Side-chain changes in a minibinder against ubiquinol-cytochrome C chaperone-domain-containing protein

The target was the ubiquinol-cytochrome C chaperone-domain-containing protein from Mucoromycotina.

Target sequence: MGYYTISSTAIQVSHELYALCARQAEERCDFYVTACDLPDNYQTWFAITQLHVWMLMVRLRAEKDSKIYTQELVNRLFEDVEERMRGHGISGRIVVGYIKDLIAQFHGSVVTYDEGMCKDDPVLAAALW

Starting binder sequence: LSERELIARGLWYAKLMSMARSERGRERLKREAIEAFRRVRRLSDDPDIKRAAERHEEAIRRL

Computed backbone of the complex, before any changes:
Amino acid sequence: MGYYTISSTAIQVSHELYALCARQAEERCDFYVTACDLPDNYQTWFAITQLHVWMLMVRLRAEKDSKIYTQELVNRLFEDVEERMRGHGISGRIVVGYIKDLIAQFHGSVVTYDEGMCKDDPVLAAALW
Amino acid sequence: LSERELIARGLWYAKLMSMARSERGRERLKREAIEAFRRVRRLSDDPDIKRAAERHEEAIRRL
Repeated sequence: MGYYTISSTAIQVSHELYALCARQAEERCDFYVTACDLPDNYQTWFAITQLHVWMLMVRLRAEKDSKIYTQELVNRLFEDVEERMRGHGISGRIVVGYIKDLIAQFHGSVVTYDEGMCKDDPVLAAALW
Repeated sequence: LSERELIARGLWYAKLMSMARSERGRERLKREAIEAFRRVRRLSDDPDIKRAAERHEEAIRRL
């Protein structure tokens, strides 16, 4: 039996937080797919789920130990991304490389968000896709 | 929604515009993004945030 730490607590809580984000994204499916006419596919799922994770991260920044909780939340997102890729038959070697690139892209977007509202570059923010 | 959450929504809905399958869907996302930044301008007391929100709104209108 091991001792519990703030990291262990953050891991446990992050599963609940990610489940909330995933549920909220799924519950708004009619808005995204029907009202916004987004395709009902993996790329849409990833973009929408990423948005809801990002919104929760923004909310968490006011909380104590937010960096640890935020990192574990992102870990849960990309664990789900990896699981879905493997479920589609993508080889583990290819998945690892692709996940690494998506993680870097996600963190780059977060940095741009944090600096974009303090900087004059609205074209860059709109062009992150 | 808080000011910061509205900013995230505006940026992300603008990103999603390129994924819409129709002009109607694209325009819906565009309107939602613009409205998010308009709400930021109304809610914020920080002139730097207000100016950034205005610039994002203007940029999104050109998309």

All structures, and all judgments of whether a change strengthened, weakened or preserved binding, were computed rather than measured.

1. The first change, F37→R, replaced a phenylalanine in the binder's second helix that only grazed target M117. The interaction between the target and this variant was predicted to suffer, and the starting sequence remained the working design. The arginine made only marginal contact with target L124, while binder H56 moved from target P122 to D121. Since neither side chain engaged the target closely, the ring may have mattered mainly to the binder's own packing.

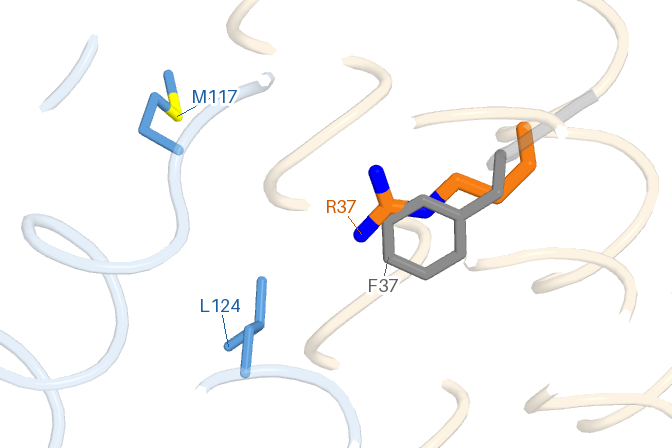
F37→R near target M117 and L124, with the old side chain in gray, the new one in orange and the target's residues in blue. Here and below, any dashes link polar atoms that lie close in one sampled model; a bond that most other predictions lack is treated as absent in the text.

2. L29→E put a carboxylate in place of a second-helix leucine that rested against target C36. Predicted binding after this change was far worse than that of the working design, and leucine was kept. The variant could not be placed on the target with confidence, so its contacts were uncertain. A likely reason was the cost of taking a charged group out of water and into a largely nonpolar patch.

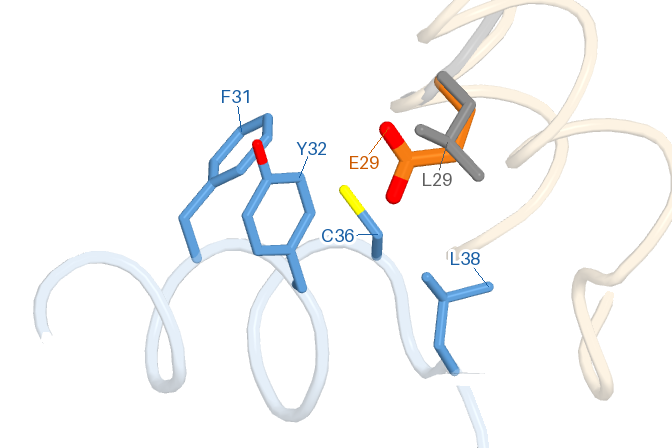
L29→E, with the variant laid onto the earlier design's pose, beside target F31, Y32, C36 and L38.

3. F37→Y added a hydroxyl to the binder ring that lay just within reach of target M117. Basically, the change left computed binding where it was, and it was not carried forward. The tyrosine formed no consistent contact with the target. Taken with step 1, this suggested that the position accommodated an aromatic ring better than a flexible, charged chain, while contributing little to the interface directly.

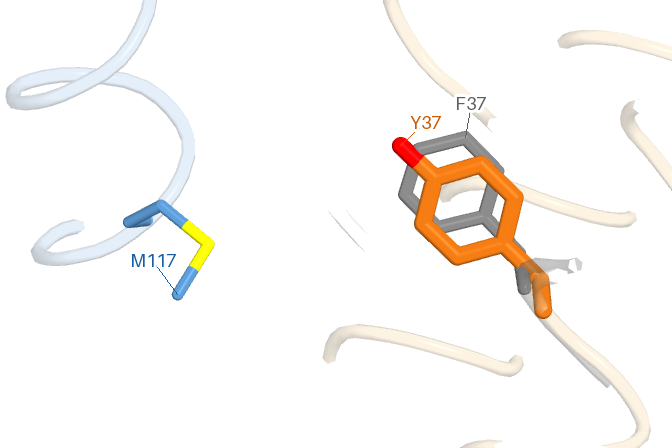
F37→Y beside target M117.

4. L16→F enlarged a first-helix residue that had only brushed target L38 and A47. The modelled interaction benefited, and the variant became the working design. The phenylalanine packed against target Y32, A47, I48 and L51. Elsewhere, binder E5 met target M55, binder I49 met target M117, and binder R51 formed a salt bridge with target D120. The broad ring probably filled a hydrophobic pocket that leucine had left partly empty.

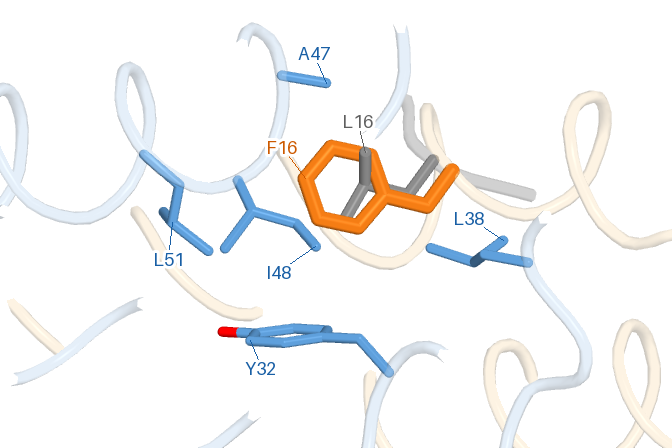
L16→F among target Y32, L38, A47, I48 and L51.

5. G25→A added a methyl group in the second helix, where the binder's glycine lay lightly against target A35, C36 and D37. Binding was predicted to be much poorer than that of the working design, so glycine stayed. No reliable bound arrangement emerged for the variant. The two chains may have passed too closely here to admit any side chain, which would explain how a residue with so little contact could matter so much.

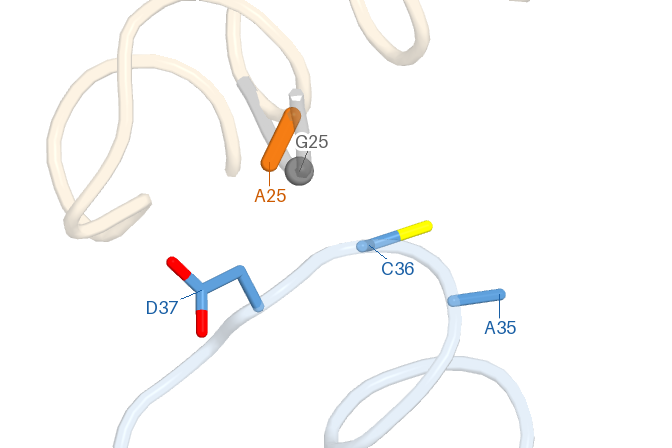
G25→A beside target A35, C36 and D37.

6. L29→F exchanged the binder leucine on target C36 for a larger, aromatic residue. In essence, the change pushed predicted binding sharply downward, and it was discarded. The ring reached target Y32 and L38 as well as C36, and binder R28 also met target C36. However, binder Y13 lost its hydrogen bond to target R28, and binder F16 and M19 lost their packing on target I48 and T44, respectively. The added bulk apparently made local contacts at its neighbors' expense. Together with step 2, this pointed to a site suited to a nonpolar side chain of moderate size.

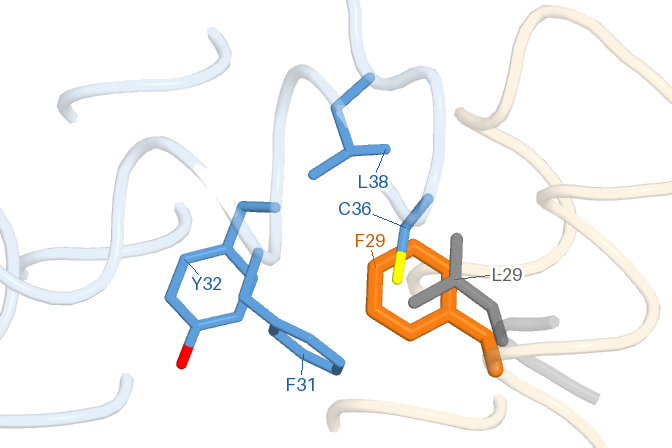
L29→F among target F31, Y32, C36 and L38.

7. K15→A shortened a first-helix lysine that skimmed target A127 and L128. The interaction with the target was expected to weaken, and lysine was retained. The alanine packed on target W129, but the salt bridge between binder R51 and target D120 disappeared. These contacts did not clearly explain the decline.

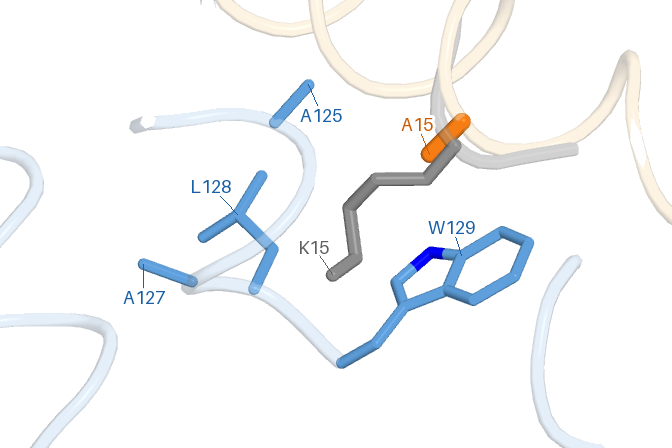
K15→A near target A125, A127, L128 and W129.

8. R28→Y replaced an arginine of the binder's second helix that lay across target F31 and A35. Computed binding fell far below that of the working design, and the change was dropped. Tyrosine kept both contacts and added target C36. Binder Y13, however, lost its hydrogen bond to the target's own R28 and its packing on target F31, and binder E5 parted from target M55. A rigid ring may have disturbed the seating of the first helix where the flexible arginine had not.

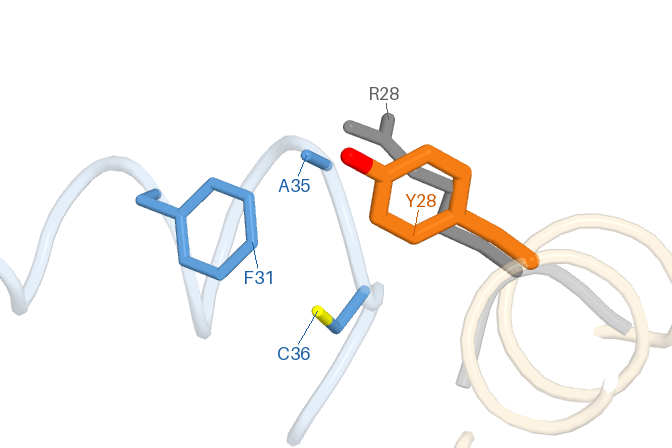
Binder R28→Y beside target F31, A35 and C36.

9. S22→V altered the loop between the binder's first two helices, where serine touched target D37 and formed a hydrogen bond with it. In short, the change drove modelled binding steeply down, and serine was kept. Valine still touched the aspartate but had no hydroxyl to offer it, and binder I49 and R51 lost their contacts with target M117 and D120. Replacing a carboxylate's hydrogen-bond partner with a branched hydrocarbon was the probable cost.

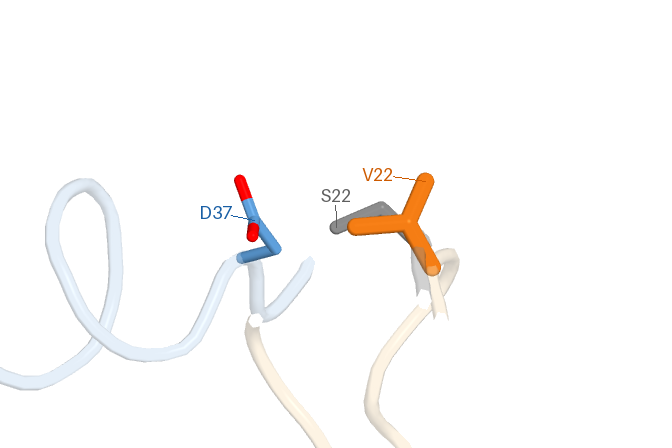
S22→V beside target D37.

10. F16→R introduced a positive charge where the binder's phenylalanine sat among target Y32, A47, I48 and L51. The predicted interaction suffered severely, and the working design kept F16. The variant had no dependable placement on the target. Arginine was long enough to reach the pocket, but the mostly nonpolar lining presumably offered too little compensation for burying its charge.

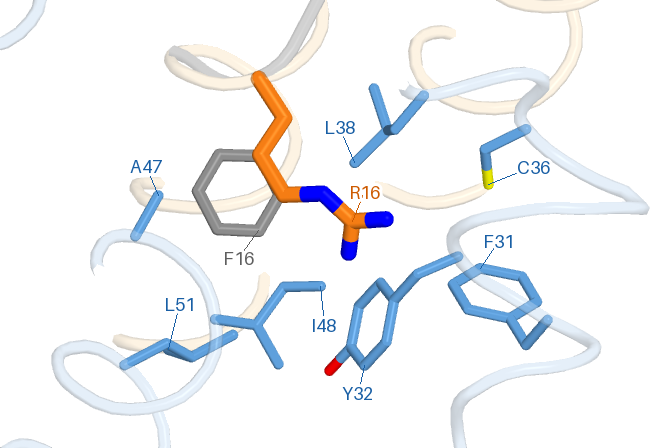
F16→R, with the variant laid onto the earlier design's pose, among target residues including Y32, A47, I48 and L51.

11. R21→K exchanged one basic residue for another in the binder's loop. The arginine packed on target D37 and P39, and held D37 through a salt bridge, a hydrogen bond between the two backbones and a further hydrogen bond to the aspartate's backbone. Predicted binding after the change was on par with that of the working design, which was left as it stood. Lysine preserved all of these contacts except the further hydrogen bond. Binder A14 also gained contact with target W129, while binder I49 left target M117. The positive charge and backbone pairing seemed to be sufficient here.

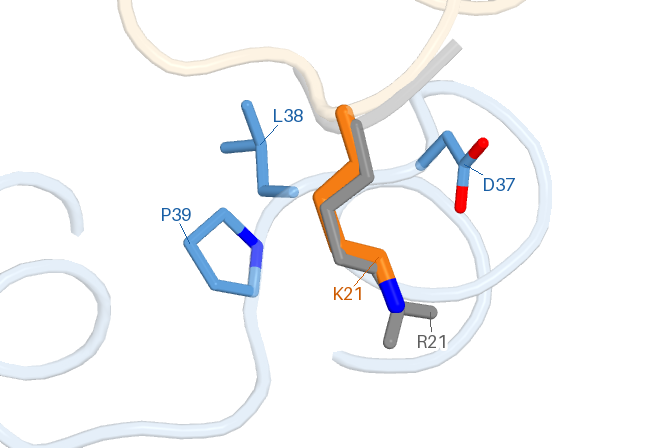
R21→K beside target D37, L38 and P39.

12. R51→Q removed the charge from a third-helix residue that lay against target D120 and formed a salt bridge with it. Basically, computed binding moved neither up nor down, and the change was not adopted. Glutamine found no lasting partner on the target, and binder I49 lost contact with target M117. The salt bridge evidently contributed little, as is common for ion pairs open to water. Its loss was therefore also an unlikely explanation for steps 7 and 9.

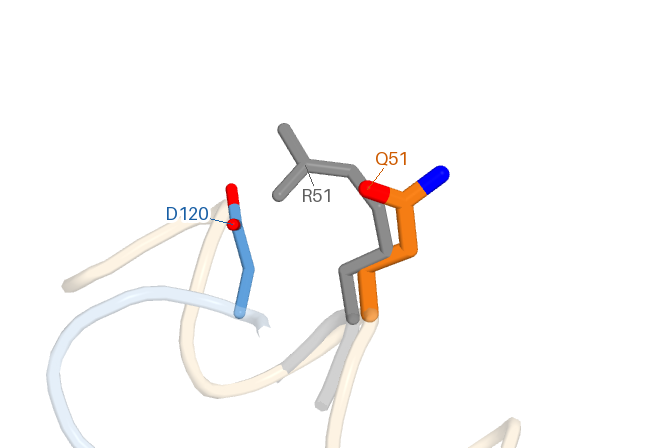
R51→Q beside target D120.

13. R4→I placed a branched, nonpolar residue near the start of the first helix, where arginine packed on target V58 and made a backbone hydrogen bond with target Y113. The interaction was predicted to benefit, and this variant, which also carried F16, became the working design. Isoleucine packed on target V58 and R59, and the binder shifted on the target. Binder S2 gained a hydrogen bond to target R59, binder E5 stopped packing on that arginine, and binder I7 moved from target Y113 and M117 to L124 and L128. A compact, uncharged side chain plausibly suited a valine flanked by target R59 and R61, although the effect of the local fit could not be separated from that of the shift.

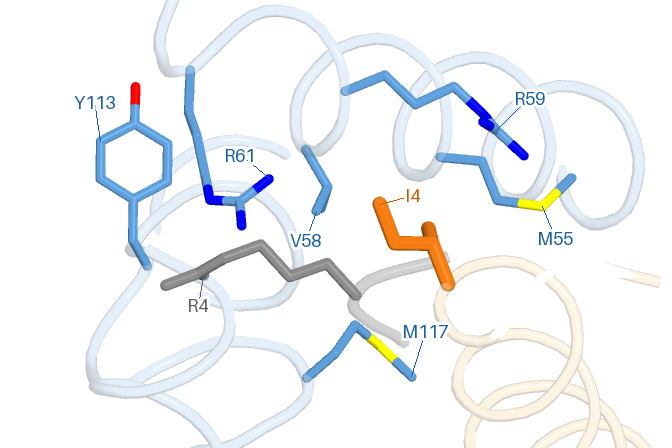
R4→I near target M55, V58, R59, R61, Y113 and M117.

14. F16→L restored the original leucine, now alongside binder I4, in place of the ring that contacted target Y32, A47, I48 and L51. Modelled binding was far weaker than that of the working design, and phenylalanine stayed. Leucine again made only glancing contact with target L38 and A47. Among other rearrangements, binder W12 reached target A47 and binder M19 moved from there to target Q43, while binder S2 and A8 lost their contacts with target R59 and M55. The reversal supported the inference that filling this pocket mattered, even after the binder had shifted.

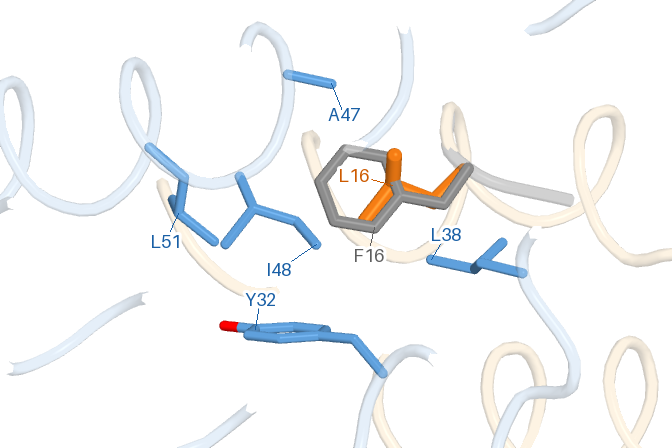
F16→L among target Y32, L38, A47, I48 and L51.

15. R28→L put a shorter, aliphatic side chain in place of the binder arginine on target F31 and A35. In effect, the change pushed predicted binding downward, and it was set aside. Leucine held target A35 but no longer packed on F31. Binder I7 returned from target L124 and L128 to M117, binder F16 reached target L38, and packing on target D37 passed from binder R21 to S22. With step 8, this suggested that the site favored arginine's reach and flexibility, though a role for its charge was not excluded.

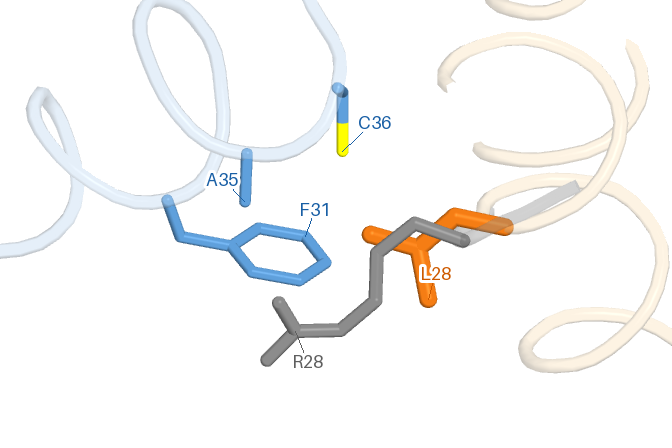
Binder R28→L beside target F31, A35 and C36.

16. A20→I enlarged a binder loop residue that made faint contact with target C36, D37 and L38. The computed interaction suffered greatly, and alanine was retained. The variant's position on the target was too uncertain for its contacts to be read. Isoleucine probably crowded the place where the binder's loop had to approach target D37.

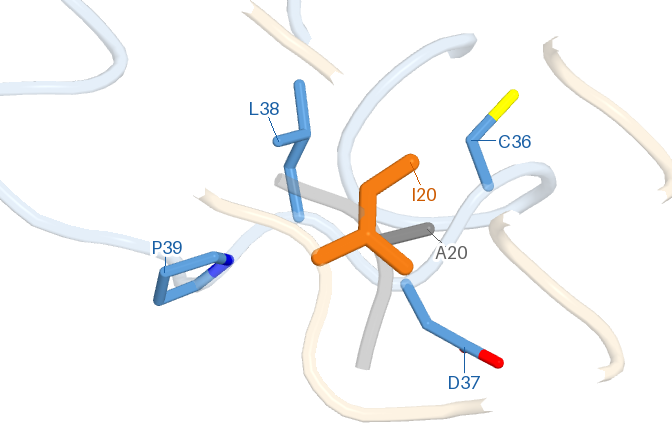
A20→I beside target C36, D37, L38 and P39.

The best design was the working design from step 13, L16→F/R4→I. It was predicted to bind far better than the starting sequence, and its interface was modelled with confidence.

Final binder sequence: LSEIELIARGLWYAKFMSMARSERGRERLKREAIEAFRRVRRLSDDPDIKRAAERHEEAIRRL

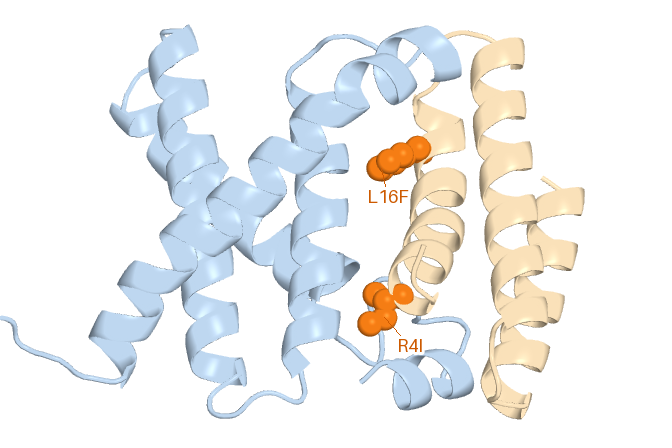
The whole final complex, with the target in pale blue, the binder in pale orange and the side chains introduced by L16→F/R4→I as orange spheres.

The predictions favored a binder whose first helix presented a largely nonpolar face to the target. The clearest preferences were for phenylalanine at binder position 16, against target Y32, A47, I48 and L51, and for isoleucine at binder position 4, against target V58 and R59. Binder I7, A8, L11, W12, Y13 and M19 completed that face in the model, although none was varied. In the loop, the predictions favored polar partners for target D37, namely serine at binder position 22 and either arginine or lysine at 21. In the second helix they favored arginine at 28, across target F31 and A35, and leucine at 29, on target C36. An aromatic residue at binder position 37 and lysine at 15 were also preferred despite little direct contact, whereas the salt bridge from binder R51 appeared dispensable.

The predictions disfavored charge at the binder's nonpolar positions 16 and 29, aromatic rings at 28 and 29, valine in place of serine at 22, and added bulk at G25 and A20, where the chains ran close together. A larger side chain was favored where it appeared to fill a vacant pocket, and disfavored where its new contacts came at the cost of those around it.